Q: The target is a cyprinid beta/gamma crystallin 'Greek key' domain-containing protein: MTQGSSHEVKLFERMEYGGQMMALVEDHPNVMDMSQTNQIFSCKVIGGNWLFFIQSNYKGRMYLIRPGEYTRFTEWGGLSARVVSIKRIINN

The starting design is a 66-residue minibinder: LPGRIWWLEVKLYEFDKNGKEVDTLTVEIRAEGSPEEYIKAAIFAAEQVKPGYTFKVKSATLKPEE

Computed backbone of the complex, before any changes:
Amino acid sequence: MTQGSSHEVKLFERMEYGGQMMALVEDHPNVMDMSQTNQIFSCKVIGGNWLFFIQSNYKGRMYLIRPGEYTRFTEWGGLSARVVSIKRIINN
Amino acid sequence: LPGRIWWLEVKLYEFDKNGKEVDTLTVEIRAEGSPEEYIKAAIFAAEQVKPGYTFKVKSATLKPEE
């Protein structure tokens, strides 16, 4: 049977995977319009490579995030928990 | 050293379709293994974000982590 999306990331409102979690499988040009938080303190990248951006519409400093577990934002090189847009990296 | 985790900051010159430098992008990468493969990944990522633009490495800074 067909598996789910090849890209999935779980975003957490607190460090060490604490608080509420949001699972994404698609690009989001402005996560603040879809949730009450733009503060992502930890994450688990389940599948695919992702880009986190500090501005909406895939602008500003970007962080390339590979599959893995990140207990705090500094583990993906972030200067703060601010993440405003998120984009998948699609291999062709 | 194989398996070592690196923080790689890649700064890219951004050129428009006429070859004019129009911006600089910064890509932060938590890399495992050779930094060279992640420099290529940074360029690939930038090209997906801004199709039709050309990117060239301005700098790549390694920050090893224990």

Where do they meet?

A: The binder's second strand pairs with the backbone of target Met62 and Leu64. Its first strand reaches target Arg61 and Thr74 through Gly77, while its helix covers target Leu51, Phe53 and Ile89 through Asn91. All structures and outcomes here are computed, not measured.

Q: Is the binder's Phe44His variant predicted to gain or lose affinity?

A: Likely neither, so the start remains the incumbent, the best design so far. On the helix, phenylalanine rests against target Ile89, Ile90 and Asn91. Histidine instead hydrogen-bonds to the Ile90 backbone, perhaps offsetting the lost packing.

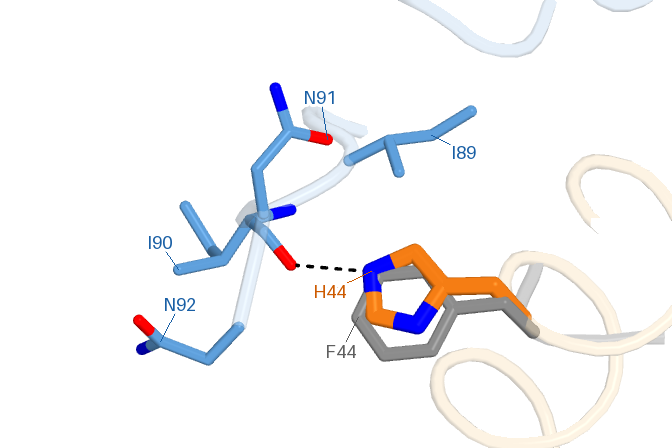
Phe44His near target Ile89 through Asn92, with the old side chain gray, the new orange and target residues blue. These views use one predicted model apiece and draw its polar contacts as dashes; the description keeps to bonds found in a majority of the models.

Q: Does the Gln48Ile mutation make this a weaker binder?

A: Yes, it is predicted to be weaker. This helix glutamine touches target Ile89 and Ile90 and hydrogen-bonds to the latter's backbone. The variant cannot be placed reliably, so its contacts offer no explanation.

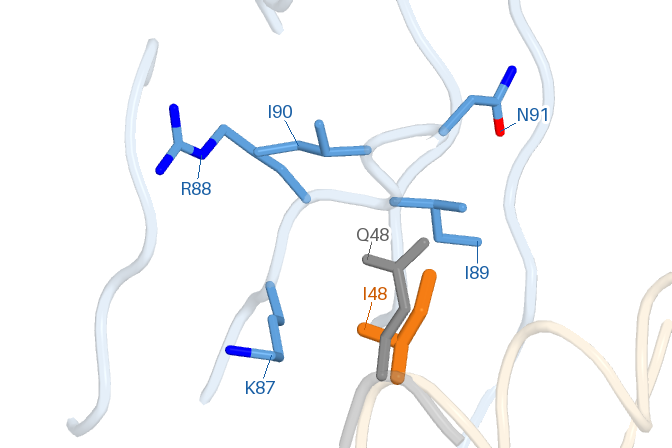
Gln48Ile near target Lys87 through Asn91.

Q: Would Glu28Phe disrupt binding?

A: No, modelled binding looks undisturbed. This second-strand position keeps its backbone hydrogen bonds to target Met62 and Leu64. Salt bridges from binder Glu28 and Glu9 to target Arg61 disappear, but the ring lies against target Arg61, Tyr63 and Gly77, possibly compensating.

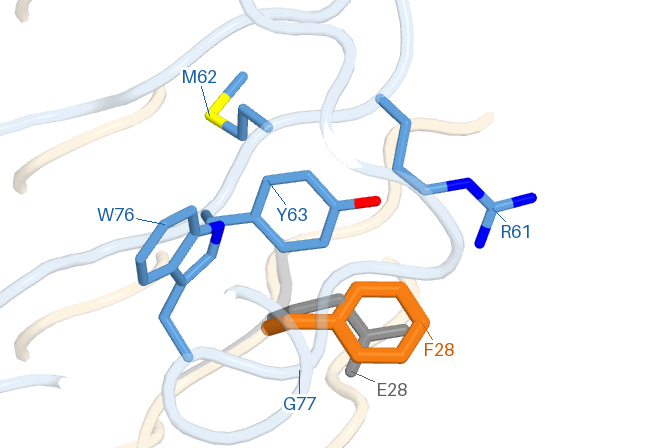
Glu28Phe near target Arg61, Tyr63 and Gly77.

Q: How does Arg30Lys affect recognition of the target?

A: Predicted recognition is essentially the same. From the second strand, arginine only grazes target Arg66, Tyr70 and Glu75. Lysine keeps the positive charge and brushes Arg66 and Glu75.

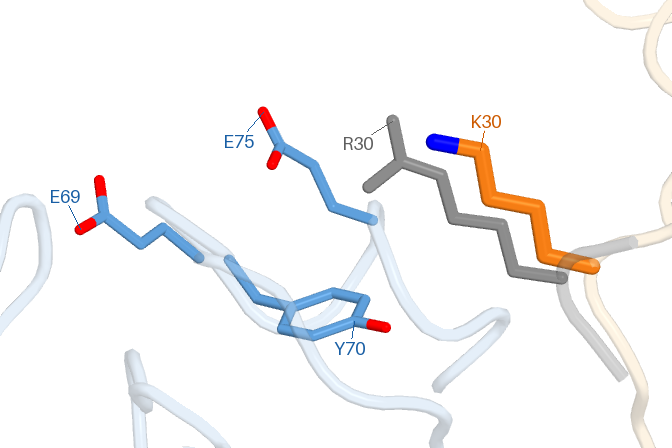
Arg30Lys near target Glu69, Tyr70 and Glu75.

Q: Should Glu28Pro gain or lose affinity?

A: It is expected to lose affinity. No dependable bound structure emerges, but proline lacks an amide hydrogen and distorts strands, so it plausibly spoils the backbone pairing with target Met62 and Leu64.

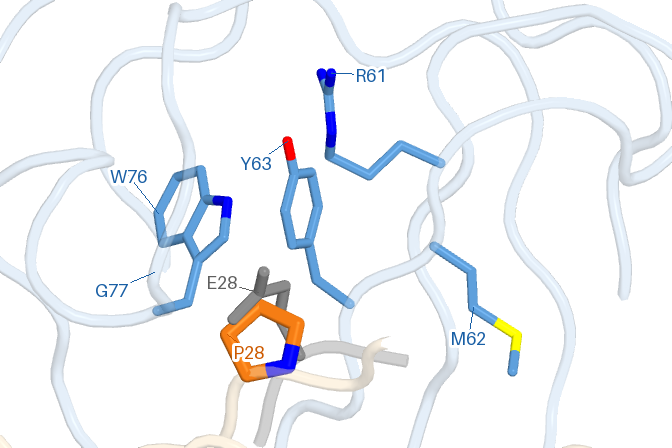
Glu28Pro near target Arg61, Met62 and Tyr63.

Q: Is the binder weaker with Glu28Val?

A: It is predicted to be far stronger, in fact, and becomes the incumbent. Valine gives up the salt bridge to target Arg61 but keeps the backbone pairing and contact with target Tyr63. Its beta-branched side chain favors strands, so it may steady the pairing better than glutamate, phenylalanine or proline.

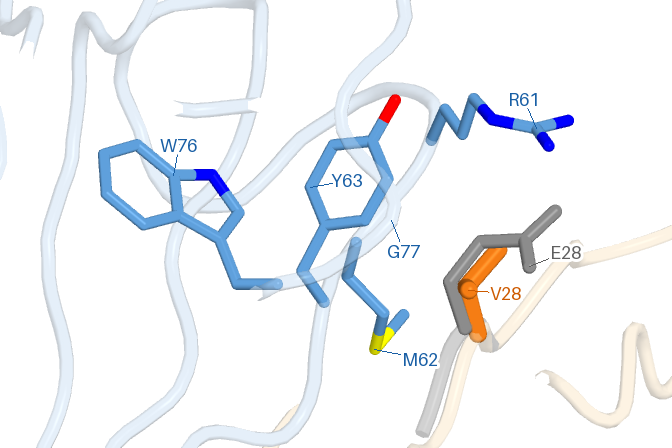
Glu28Val near target Arg61, Met62 and Tyr63.

Q: With Val28 carried forward, would Ala45Trp disrupt binding?

A: Yes, predicted binding is severely disrupted. The helix alanine sits against target Leu51, whereas tryptophan reaches target Leu64 and Ile89. Binder Ile29 loses contact with that Leu64, and binder Phe44 and Gln48 with that Ile89, suggesting the bulky ring crowds out its neighbors.

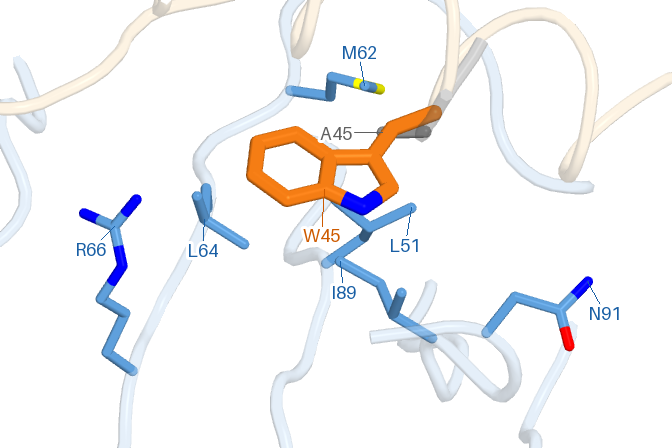
Ala45Trp near target Leu51, Leu64 and Ile89.

Q: What does Trp7Phe do to recognition?

A: Computed recognition improves greatly, making this the incumbent. Both rings reach from the first strand to target Glu75, Trp76 and Gly77, so the contacts do not explain the gain. The smaller ring may simply fit better.

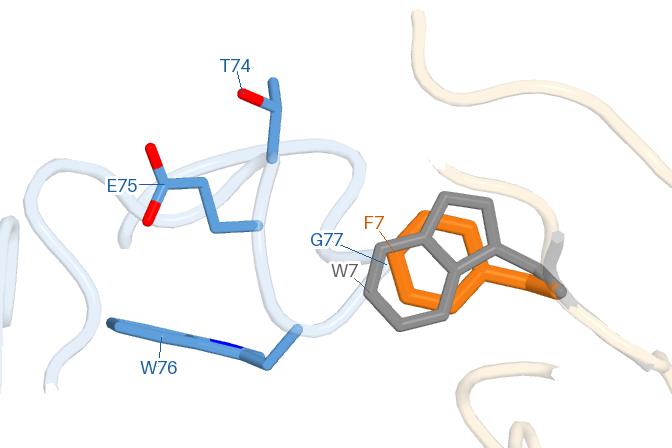
Trp7Phe near target Thr74 through Gly77.

Q: On top of Phe7 and Val28, is Glu65Tyr predicted to raise or lower affinity?

A: It is predicted to lower it. In the incumbent, this loop glutamate forms a salt bridge with target Arg72 and a hydrogen bond with target Thr74, despite the like charge of target Glu75 nearby. Tyrosine trades these for contact with target Leu79, apparently a poor exchange.

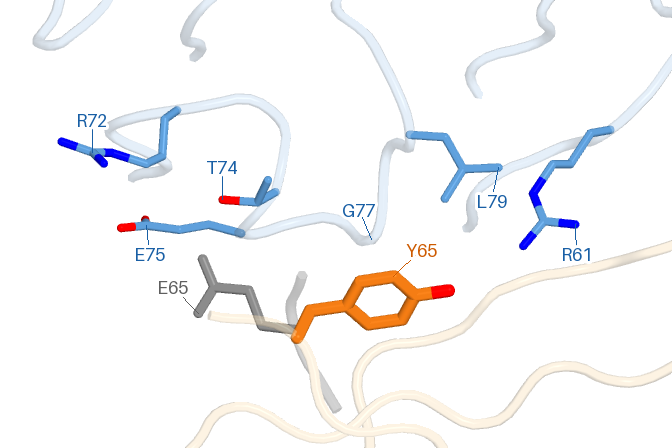
Glu65Tyr near target Arg72, Thr74 and Leu79.

Q: Does Phe7Leu weaken the binder?

A: Yes, it is predicted to be much weaker. Leucine touches target Gly77 but loses Glu75 and Trp76, and binder Glu65 loses its hydrogen bond to target Thr74. A new salt bridge from binder Arg30 to target Glu75 seemingly cannot replace the flat ring's packing.

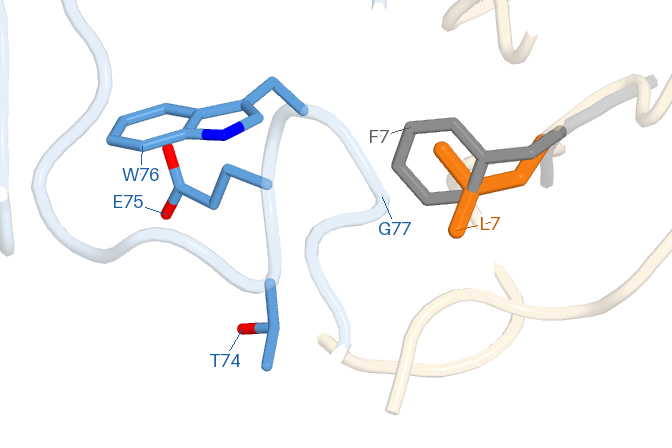
Phe7Leu near target Thr74 through Gly77.

Q: Would Gln48Leu interfere with binding?

A: No, predicted binding holds, and the incumbent stays. Leucine drops the hydrogen bond to target Ile90 but lies against target Lys87 and Ile89, so that bond seems replaceable. Leucine suits helices better than isoleucine, which may explain their different outcomes, though the isoleucine trial uses an earlier incumbent.

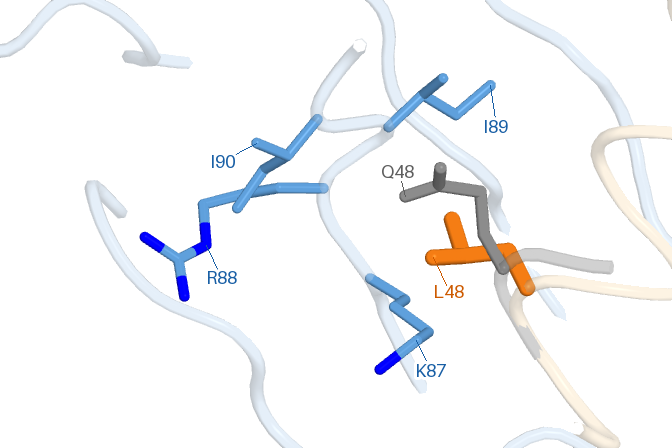
Gln48Leu near target Lys87 through Ile90.

Q: How well is the target recognized with Thr26Tyr?

A: About as well as before, by prediction. Either second-strand residue touches target Arg61 and pairs with the backbone of target Met62, a bond that needs no side-chain atoms.

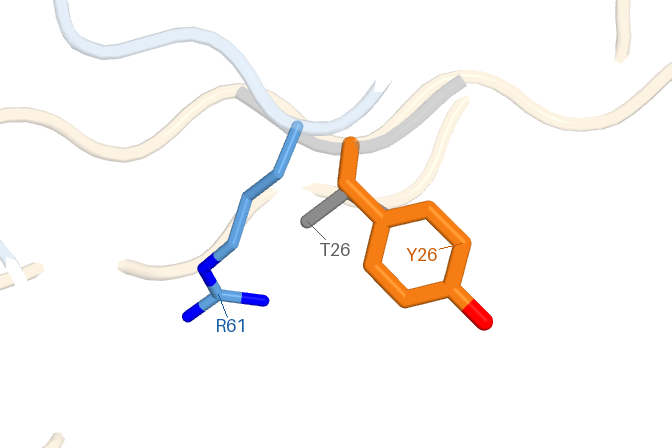
Thr26Tyr near target Arg61.

Q: Is affinity expected to rise or fall with Glu65Phe?

A: It is expected to fall. Phenylalanine still touches target Thr74 but can neither hydrogen-bond to it nor form the salt bridge with target Arg72. As with tyrosine, losing these polar links probably accounts for the drop.

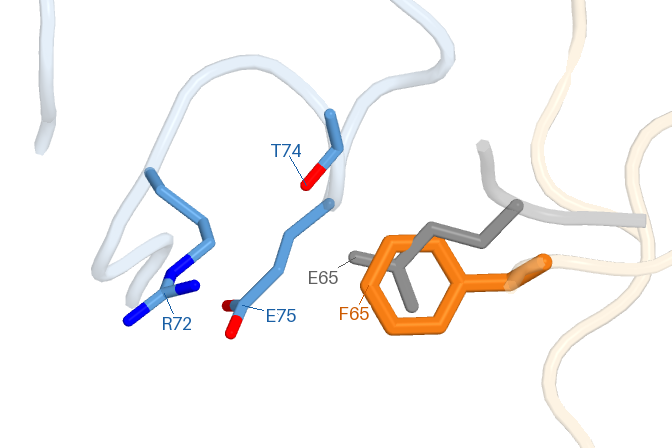
Glu65Phe near target Arg72, Thr74 and Glu75.

Q: Does Glu9Asp give a weaker binder?

A: Not weaker, just equivalent in the predictions. The shorter acid preserves the first strand's salt bridge with target Arg61. Binder Lys11 now sits near that same positive residue, without evident cost.

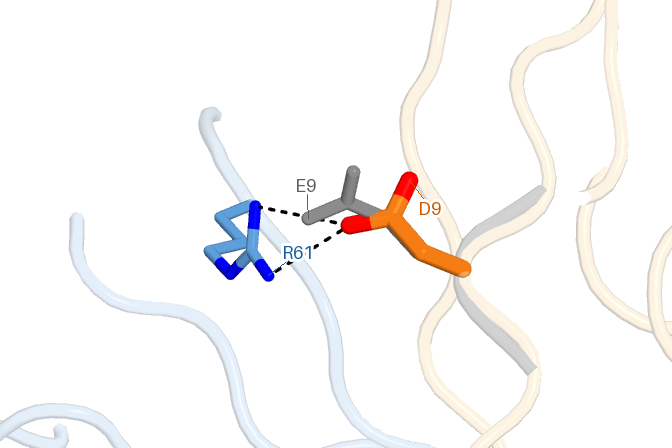
Glu9Asp near target Arg61.

Q: Would Phe7Asp disrupt binding?

A: Yes, modelled binding falls sharply. Aspartate merely skims target Gly77, and binder Glu65 loses its hold on target Thr74, though binder Arg30 gains contacts nearby. A small acid probably covers this surface poorly and may be repelled by target Glu75.

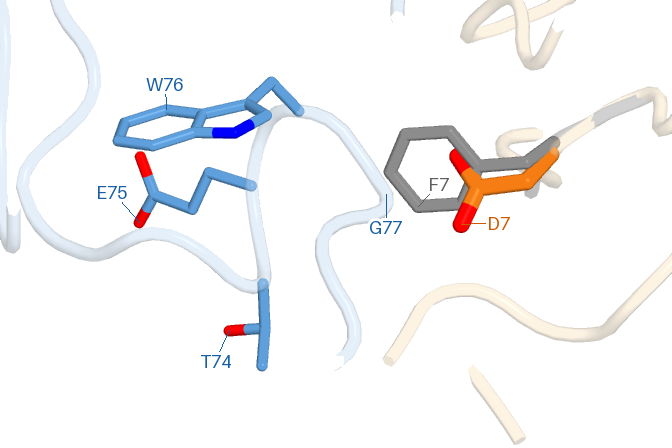
Phe7Asp near target Thr74 through Gly77.

Q: What is the effect of Arg30Trp on recognition?

A: Predicted recognition suffers. In this incumbent, arginine hydrogen-bonds to the backbone of target Glu75. Tryptophan keeps the position's backbone bond to target Arg66 and leans against that residue, but loses the Glu75 link. Given the earlier tolerance of lysine, a flexible, positive side chain may fit best.

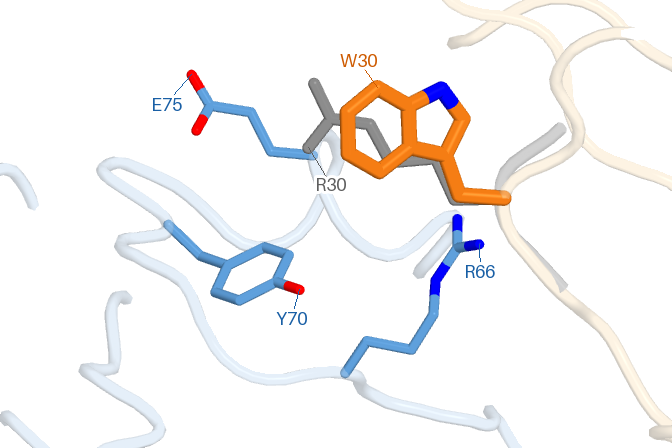
Arg30Trp near target Arg66, Tyr70 and Glu75.

Q: Is Phe7Asn expected to gain or lose affinity?

A: It is expected to lose a great deal. Asparagine touches target Gly77 and hydrogen-bonds to its backbone, but packing against target Glu75 and Trp76 vanishes, as does binder Glu65's hydrogen bond to target Thr74. Since asparagine is neutral, the missing ring seems a likelier common cause than charge.

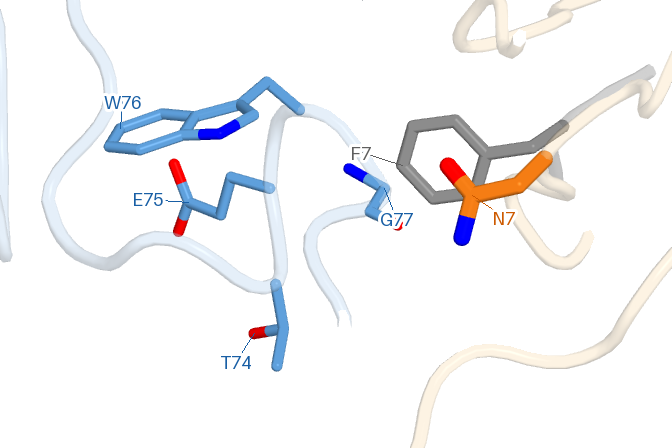
Phe7Asn near target Thr74 through Gly77.

Q: Does Ala45Ser weaken binding?

A: No, computed binding is equivalent, so alanine stays. Serine keeps the contact with target Leu51 and, unlike tryptophan, appears small enough for the space.

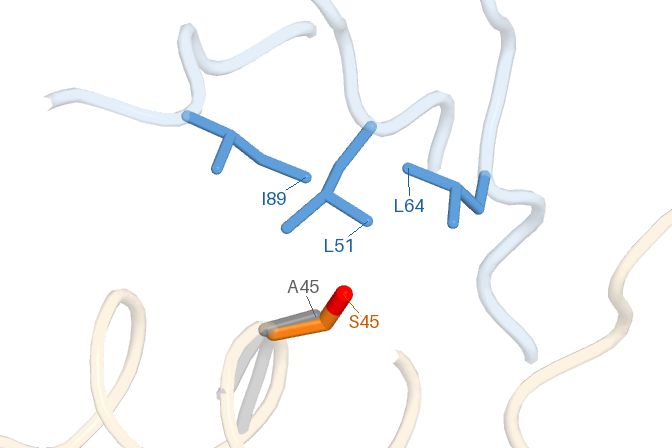
Ala45Ser near target Leu51, Leu64 and Ile89.

Q: Which design is best overall?

A: The one carrying Trp7Phe and Glu28Val, predicted to bind far better than the start, with a confidently modelled interface: LPGRIWFLEVKLYEFDKNGKEVDTLTVVIRAEGSPEEYIKAAIFAAEQVKPGYTFKVKSATLKPEE

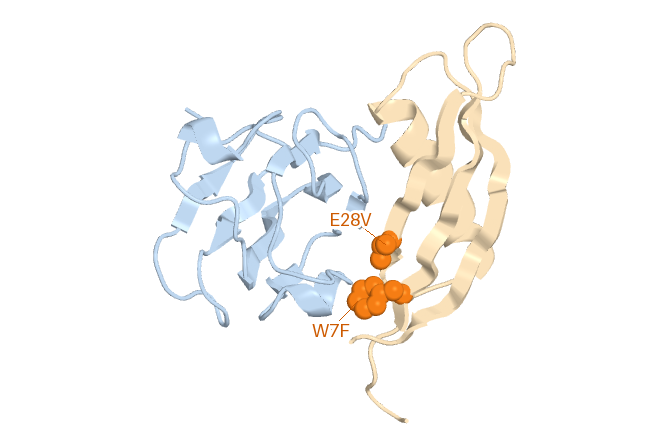
The final complex, with the target pale blue, the binder pale orange and the Trp7Phe and Glu28Val side chains as orange spheres.

Q: What does this target want from a binder?

A: The predictions favor a strand that pairs with target Met62 and Leu64 through binder positions 26 and 28, with valine at 28. They favor an aromatic ring at binder position 7, phenylalanine over tryptophan, against target Glu75 through Gly77. Elsewhere on the binder, they prefer a small residue at 45 facing target Leu51, glutamate at 65 for target Arg72 and Thr74, and a flexible, positive residue at 30.

They tolerate binder Asp9, Tyr26, His44 and Leu48 individually, without clear gain. They disfavor leucine or small polar residues at 7, proline at 28, tryptophan at 30 or 45, isoleucine at 48 and aromatics at 65.